Q: What surface does this 94-residue minibinder cover on its target, the ribosomal silencing factor RsfS from Spirochaetales?

The target sequence: MEKTVKEMALEIAKLMEDGKGTDVCVLDVSELNSWTDYFVIATVSSGPHWQGLYKEIKDYIKDTDLEIHKIHNKTSQGNDWNLIDLGPIVVHLMSQEARDFYELEKLWHAGKKIM

The starting binder: SDNLSIADLTKIYQFAKDAIKDARETAKIIREHGKEGGEEAFEEIKATKEEVIQLAKDLATSKDEMIRALAERLRKVVAELEKALEEVERLLAQ

The predicted pose of the binder on its target:
């Protein structure tokens, strides 16, 4: 059974919620660019917290065609902004302070919020 | 600019927004600890502002809608940054 990219983005968002990520948001950006379709954005409370969620993402994608193409961290302490590029899905795990400061949702407000 | 990835766009945006944080922190340091080093920080942040202005101009001509959206957002970031730099300048002039 093959899942759509949309279904996988929503399932990854569910994993973030189940792992205690907060303010979880899914944006459909597929009509805005040519390199990705969905952003999954979640607030995390600490370095170990985002690392735990990252592990859940790695386990999830083992049974999918998704691959980790790039990881970008703002800080090595993991208390800021962690970008995980899965190709058609990009996951942003951010501290509350980073979430408030960077206002990532405003940057991409033209995306369609589906969660 | 032709083959920008989402990570590249993220880095550009972080670079621009962080300049605001730097300006606000500079103002805080001047208020709490005095002007030493403040003029150098001010000039460095001003140079960063000029870089962001140029990035916004370069990105504004892109055929990619997300890249143009970033260019528009960068202009708003420049406006916020100018405001933060005015506060630093005012403090340095006291």
């Amino acid at each position: 059974m093959e899942k759509t990219v949309k279904e996988m983005a929503l399932e990854i968002a569910k994993l973030m919620e189940d792992g205690k990520g907060t303010d979880v948001c899914v944006l459909d950006v597929s009509e805005l660019n040519s390199w990705t379709d969905y952003f999954v954005i979640a607030t995390v409370s600490s370095g170990p917290h985002w690392q735990g969620l990252y592990k859940e993402i790695k386990d999830y994608i083992k049974d999918t065609d998704l691959e980790i193409h790039k990881i970008h961290n703002k800080t090595s302490q993991g208390n800021d902004w962690n970008l995980i590029d899965l190709g058609p899905i990009v996951v942003h795990l951010m501290s509350q302070e980073a979430r408030d400061f960077y206002e990532l949702e405003k940057l991409w407000h033209a995306g369609k919020k589906i969660m | 600019s032709d083959n920008l990835s989402i990570a590249d766009l993220t880095k550009i945006y972080q670079f621009a927004k962080d300049a605001i944080k730097d300006a606000r922190e500079t103002a805080k340091i001047i208020r709490e600890h005095g002007k030493e080093g403040g003029e150098e920080a001010f000039e460095e942040i001003k140079a960063t502002k000029e870089e962001v202005i140029q990035l916004a101009k370069d990105l504004a001509t892109s055929k990619d809608e997300m890249i143009r959206a970033l260019a528009e957002r960068l202009r708003k970031v420049v406006a916020e940054l100018e405001k933060a730099l005015e506060e630093v300048e005012r403090l340095l002039a006291q």

A: It covers a face of strands bearing aromatic and aliphatic side chains, along with the neighboring helices and loops, mainly through its own helices 1 and 3. The structures here are predictions, and every verdict on binding is computed from them rather than measured.

Q: Does mutating the binder with Q14T+D18M do anything to predicted binding?

A: Yes, it is predicted to weaken it. On binder helix 1, Gln14 hydrogen-bonds to target His72 and rests against Lys74, Trp81 and Tyr102. Binder Asp18 forms a salt bridge with target Lys74 and a hydrogen bond with Tyr102. A shorter threonine and an uncharged methionine probably cannot sustain that network, though the variant has no reliable pose to inspect. The starting design stays.

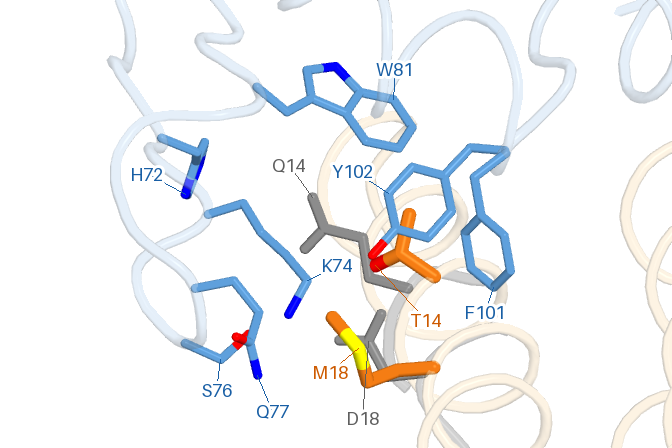
Q14T+D18M near target His72, Lys74, Trp81 and Tyr102, with old side chains gray, new ones orange and target residues blue. The close-ups each come from a single predicted structure, whose polar contacts are dashed; the text follows the consensus of the predictions, so the two can differ.

Q: Would swapping the starting design for the K21Y+E65R variant improve it?

A: Yes, a predicted improvement, and both mutations carry forward. On binder helix 1, Lys21 lies against target Phe101, whereas the tyrosine meets target Gln77. On helix 3, position 65 touches target Leu32 as either glutamate or arginine. The aromatic ring or the reversed charge could be helping, but their effects are not separated.

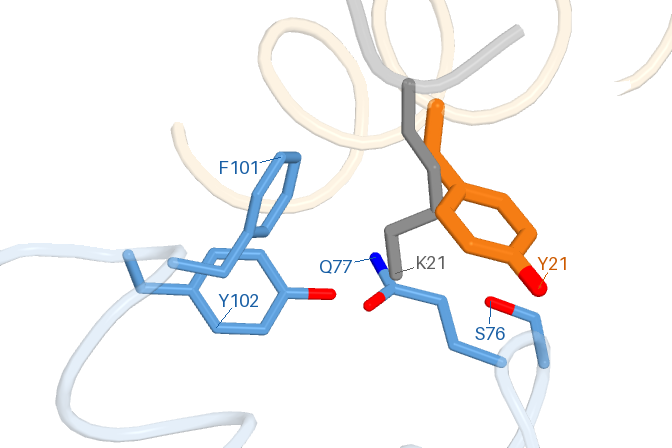
K21Y beside target Gln77 and Phe101.

Q: Does L4K+D18A weaken or strengthen the modelled grip?

A: It greatly weakens the modelled grip. In the best design so far, binder Asp18 hydrogen-bonds to target Ser76, Gln77 and Tyr102, which alanine's methyl group cannot do. Leu4, in a binder loop, only grazes target Trp35. The variant cannot be placed with confidence, but the old contacts make D18A the likelier cause.

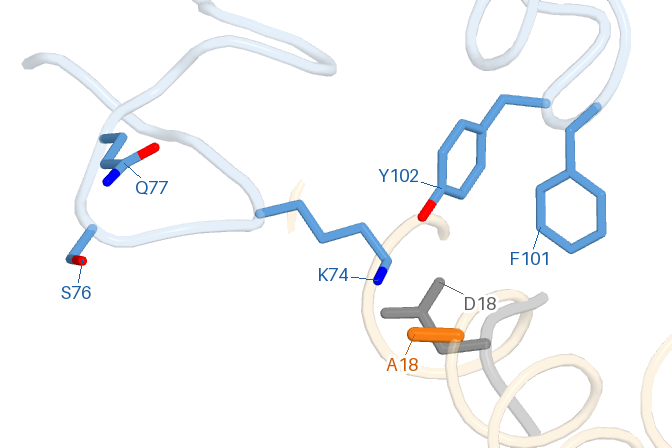
D18A with target Ser76, Gln77 and Tyr102.

Q: I'm deciding whether to order K11L+D18W. Is it expected to bind better or worse than the best design so far?

A: Far worse; predicted binding drops and no dependable pose emerges. On binder helix 1, leucine replaces Lys11, which leans on target His72, and a bulky ring replaces the small hydrogen-bonding Asp18. Tryptophan plausibly suits that polar patch poorly, though either mutation could contribute.

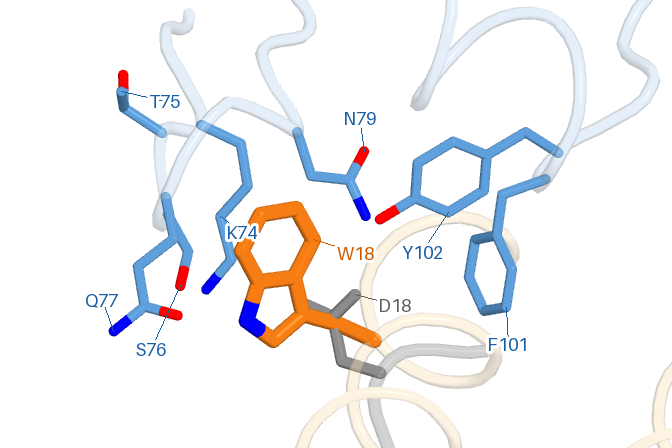
D18W among target Lys74, Ser76, Gln77 and Tyr102.

Q: Tell me whether D18A alone affects how the binder binds.

A: It seems to: predicted binding weakens sharply, leaving the binder's position uncertain. This isolates binder Asp18, whose loss is enough to do the damage without L4K. Its carboxylate probably anchors this part of helix 1 by accepting hydrogen bonds from target Ser76, Gln77 and Tyr102.

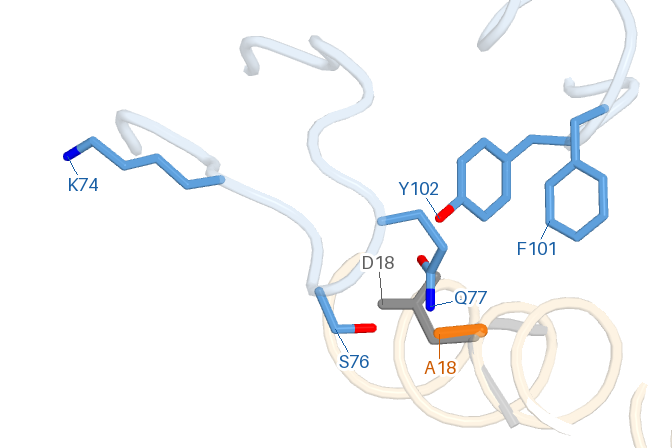
D18A near target Lys74, Ser76, Gln77 and Tyr102.

Q: Would Y13L+D18Y likely compromise the binder's hold?

A: Yes, the computed hold is much poorer, with no trustworthy pose. Tyr13, on binder helix 1, lies against target Tyr102 and Leu107 and hydrogen-bonds to the Tyr102 backbone. Leucine has neither its ring nor its hydroxyl. The variant also gives up binder Asp18, which might explain the drop by itself.

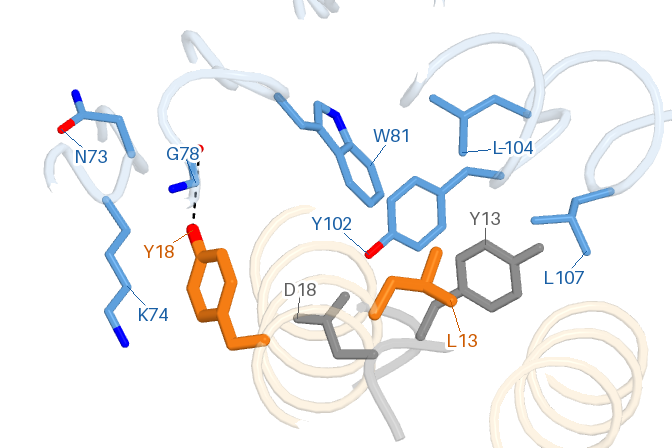
Y13L+D18Y with target Lys74, Trp81, Tyr102 and Leu107.

Q: Does Y13L+M66Q do anything to binding at all?

A: Yes, it is predicted to weaken it severely, even with binder Asp18 intact. Met66, on binder helix 3, nestles among target Leu32, Asn33, Phe39 and Trp108. Glutamine is similar in length but polar, and probably costly to bury in that largely greasy spot. With Y13L also present and no clear pose, the blame cannot be divided.

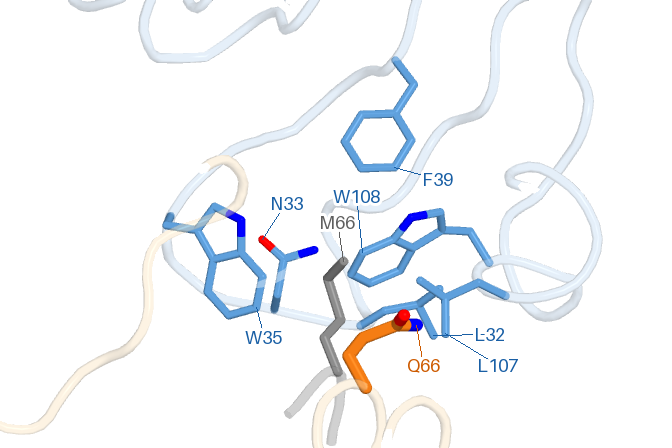
M66Q among target Leu32, Asn33, Phe39 and Trp108.

Q: Would trading the best design so far for A69L+K76E be an improvement?

A: Yes, a large predicted improvement, and both helix 3 mutations are kept. Neither binder Ala69 nor Lys76 makes a consistent contact. The new leucine reaches target Leu32 and Ala110, while the glutamate just brushes target Lys106. Added hydrophobic packing is the likelier explanation, though it is not isolated.

Elsewhere, binder Lys17 gains a salt bridge to target Glu103, and binder Tyr21 settles against target Phe101. Binder Arg73 also comes near target Lys106, a potentially repulsive pairing.

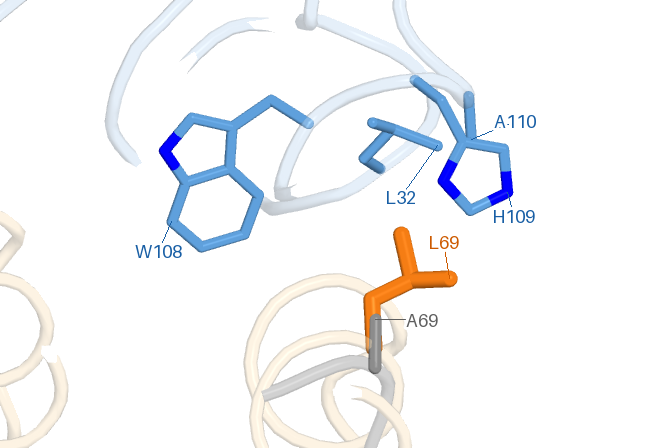
A69L beside target Leu32 and Ala110.

Q: Does K11G+Q14E loosen or tighten the grip?

A: The predicted grip loosens a great deal. Glycine at binder position 11 loses the contact with target His72 and may destabilize helix 1, although it removes a positive charge near target Lys70. Glutamate at 14 still touches target Lys74 and Trp81, but lacks glutamine's hydrogen bond to target His72 and its contact with Tyr102. Both positions thus let go of the same histidine.

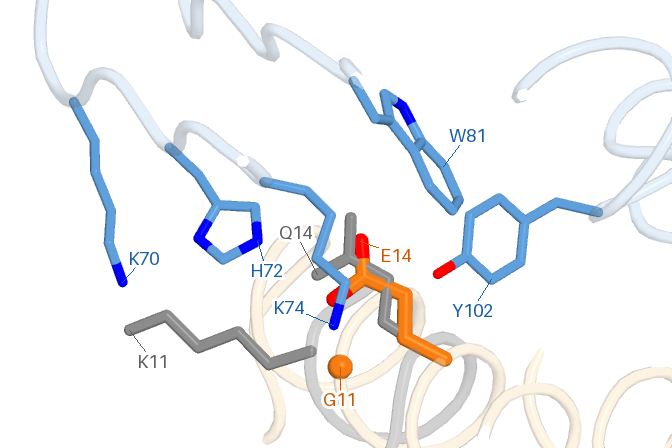
K11G+Q14E with target Lys70, His72, Lys74 and Trp81.

Q: If I order I6H, should I expect better or worse binding?

A: Neither; predicted binding is about the same. Ile6, on binder helix 1, sits against target Phe39 and Val90. Histidine keeps those contacts and adds packing and hydrogen bonds with target Trp35 and Thr36, while binder Lys11 no longer lies close to target Lys70. The cost of taking a polar ring out of water may cancel the gains. Isoleucine stays.

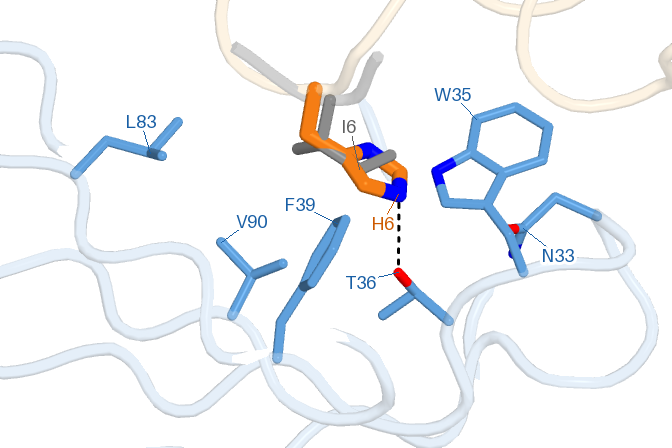
I6H among target Trp35, Thr36, Phe39 and Val90.

Q: Tell me whether D64V affects binding.

A: It seems to: predicted binding improves, making this the best design so far. Asp64, in the binder loop before helix 3, only skims target Leu32 and Asn33. Valine fits against target Asn33 and Trp35. A small nonpolar side chain probably suits the tryptophan ring better than a carboxylate that prefers water.

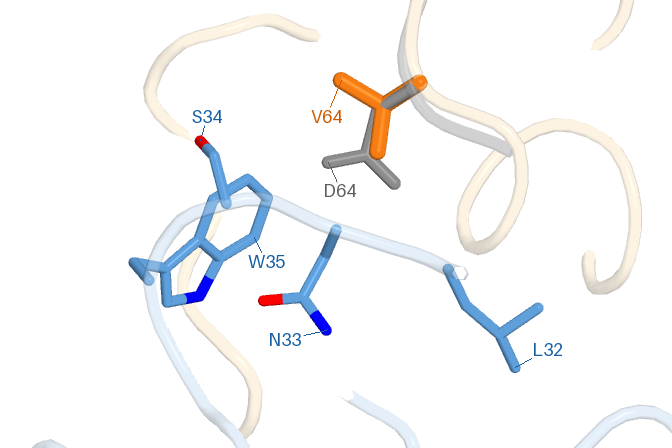
D64V beside target Asn33 and Trp35.

Q: Is Y13R+R73L likely to compromise the hold?

A: Yes, the modelled hold suffers badly, and no convincing pose remains. Binder Tyr13 normally touches target Trp81, Tyr102 and Leu107, so arginine would bring a charge into hydrophobic surroundings. On binder helix 3, Arg73 rests on target Leu107 and forms a salt bridge with target Glu103, a bridge leucine cannot make. Either change could matter.

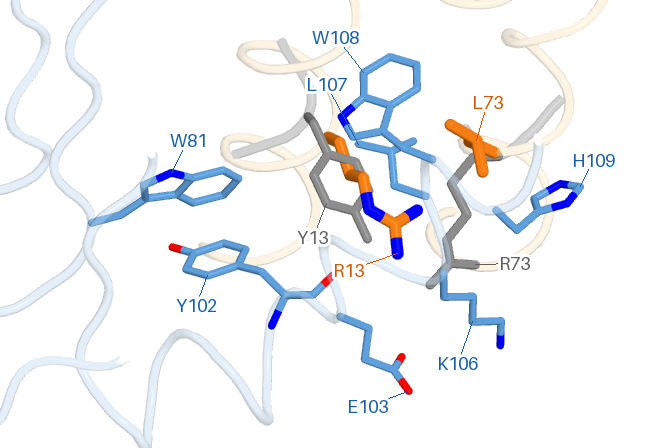
Y13R+R73L laid onto the earlier design's pose, near target Trp81, Tyr102, Glu103 and Leu107.

Q: Does A7M+K11H change binding at all?

A: Not really, it is predicted to be neutral, and neither mutation is kept. At position 7 of binder helix 1, methionine retains alanine's contacts with target Lys70 and Leu83 and also reaches His72. Binder His11 hydrogen-bonds to target His72 and removes the like-charge pairing with Lys70. However, binder Gln14 loses touch with target Tyr102, which may offset those gains.

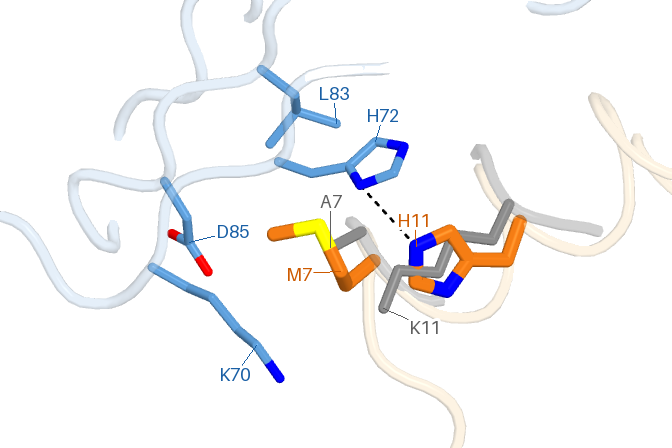
A7M+K11H with target Lys70, His72 and Leu83.

Q: Would switching to T10Y+V64I improve on the best design so far?

A: No, it is a major predicted setback. Thr10, on binder helix 1, sits on target Trp81 and Leu83. Tyrosine keeps both, reaches target Leu104, and hydrogen-bonds to target His92 and Trp108. Isoleucine at 64 keeps valine's partners, and binder Ile67 picks up target Trp35. These added contacts do not explain a loss. One clue is that binder Tyr13 comes off target Trp81, suggesting that the new ring crowds its neighbor.

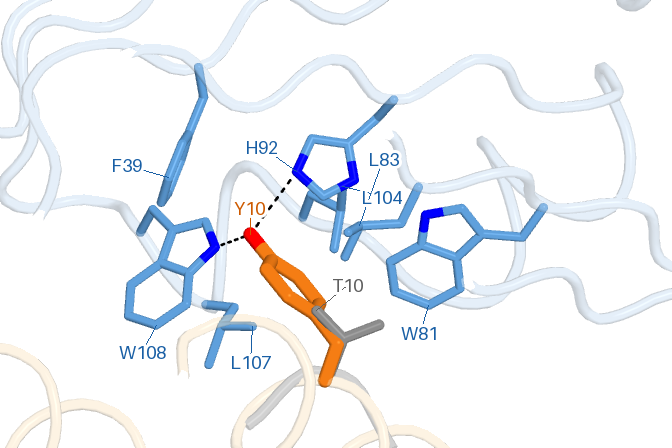
T10Y among target Trp81, Leu83, His92 and Trp108.

Q: Does T10L+Y13L strengthen or weaken the grip?

A: It weakens the computed grip considerably. Binder Leu10 keeps threonine's partners, but Leu13 holds only target Trp81, losing Tyr102, Leu107 and the backbone hydrogen bond. New contacts from binder Ile6, Ile67 and Leu70 do not make up the difference. The missing tyrosine looks the likelier cause, although T10L may share it.

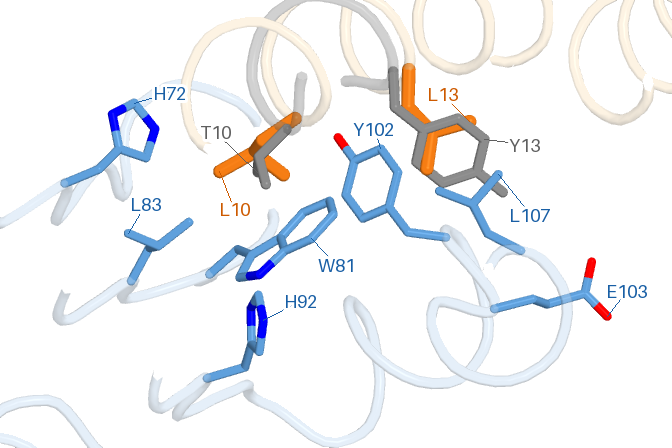
T10L+Y13L with target Trp81, Leu83, Tyr102 and Leu107.

Q: Suppose I order K11E+Y13R. Should it bind better or worse?

A: Much worse, by prediction. Glutamate at binder position 11 might in principle attract target Lys70, but there is no credible pose to show it. Arginine at 13 again removes the ring that lies against target Trp81, Tyr102 and Leu107. Both variants carrying Y13R fare poorly, which casts suspicion on it without isolating it.

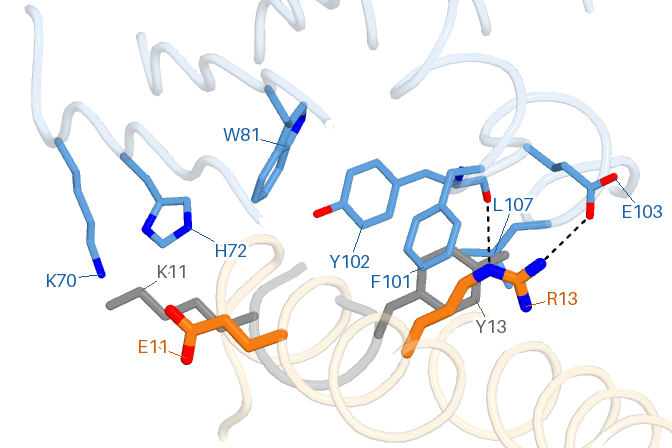
K11E+Y13R near target Lys70, His72, Trp81 and Tyr102.

Q: Tell me whether L70G has any effect on binding.

A: It seems to: predicted binding falls steeply. Leu70, on binder helix 3, makes only glancing contact with target Leu107 and Trp108, and glycine still grazes the former. Binder Leu69 loses target Leu32, while binder Asp8 gains a salt bridge to target Lys70. The damage is probably indirect, since glycine favors helices poorly and may unsettle the one that presents Leu69.

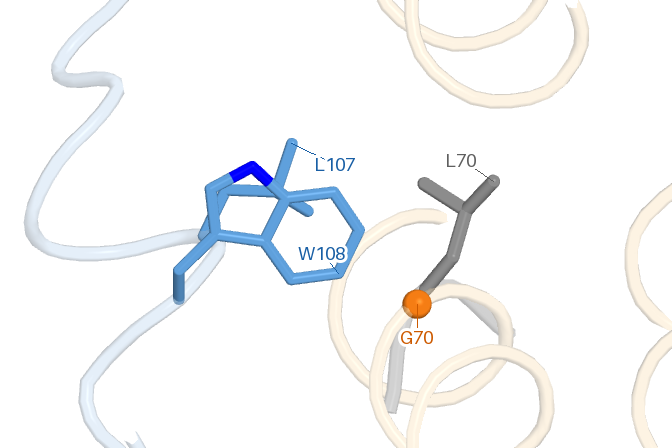
L70G beside target Leu107 and Trp108.

Q: Would L9S+R65E put the hold at risk?

A: Yes, the expected hold is far weaker. Leu9, on binder helix 1, has a faint contact with target Trp108 that serine lacks. Binder position 65 returns to its original glutamate and still touches target Leu32. These contacts do not account for so large a drop; poorer packing within the binder or the charge reversal might.

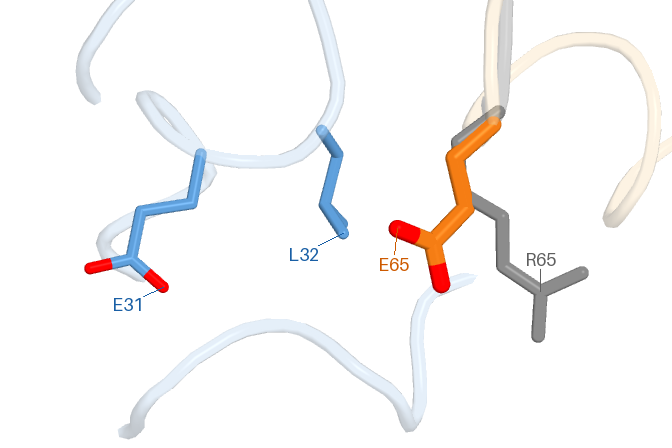
R65E beside target Glu31 and Leu32.

Q: Does Y13W+Q14Y do anything to binding?

A: Not really; the prediction is about level, so the best design so far stands. Binder Trp13 keeps target Trp81, Leu107 and the hydrogen bond to the Tyr102 backbone, though it no longer packs against that residue. Binder Tyr14 keeps glutamine's partners, including the hydrogen bond to target His72. Binder Asp18 gains packing with target Tyr102, while binder Arg73 loses its salt bridge. The larger rings seem tolerated because they preserve the hydrogen bonds and most of the packing.

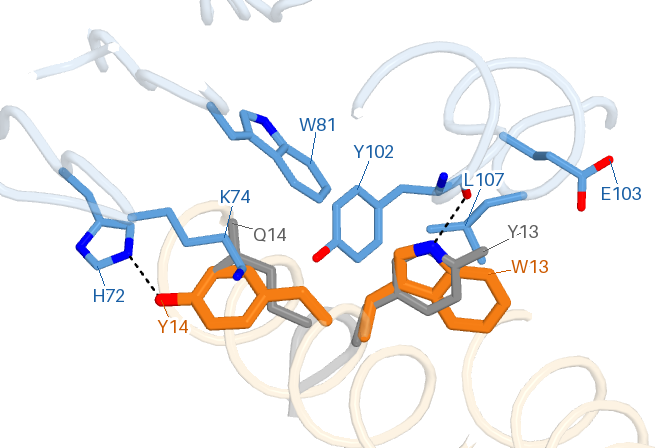
Y13W+Q14Y with target His72, Trp81, Tyr102 and Leu107.

Q: Which design comes out best overall?

A: The one carrying K21Y+D64V+E65R+A69L+K76E. It is predicted to bind far better than the start, and its interface is modelled with confidence.

Its sequence: SDNLSIADLTKIYQFAKDAIYDARETAKIIREHGKEGGEEAFEEIKATKEEVIQLAKDLATSKVRMIRLLAERLREVVAELEKALEEVERLLAQ

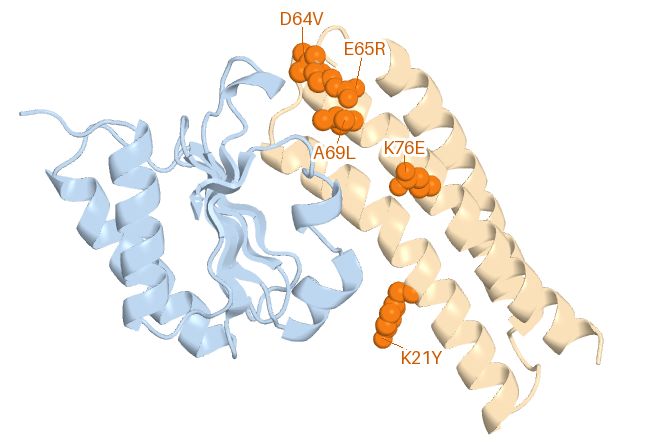
The whole final complex, with the target pale blue, the binder pale orange and side chains that differ from the start as orange spheres.

Q: What does this target want from a binder?

A: On binder helix 1, the predictions favor aspartate at 18, facing target Tyr102 and the polar loop around Lys74. From paired mutations, they also suggest a hydrogen-bonding aromatic at 13, a side chain at 14 that can hydrogen-bond to target His72, and a compact residue such as threonine at 10.

On and just before binder helix 3, they favor nonpolar packing: valine at 64 against target Trp35, and probably methionine at 66 and leucine at 69 around target Leu32. Binder Leu70 is worth keeping despite its slight contact. Binder Tyr21, Arg65, Arg73 and Glu76 belong to the favored design, though their separate contributions are unknown.

The predictions argue against removing binder Asp18 or putting glycine at 70 and, less directly, against leucine or arginine at 13, a bulky ring at 10 or a polar side chain at 66. Extra contacts at 6, 7 and 11 bring no computed advantage, so preserving the existing anchors appears to matter more than simply touching more of the target.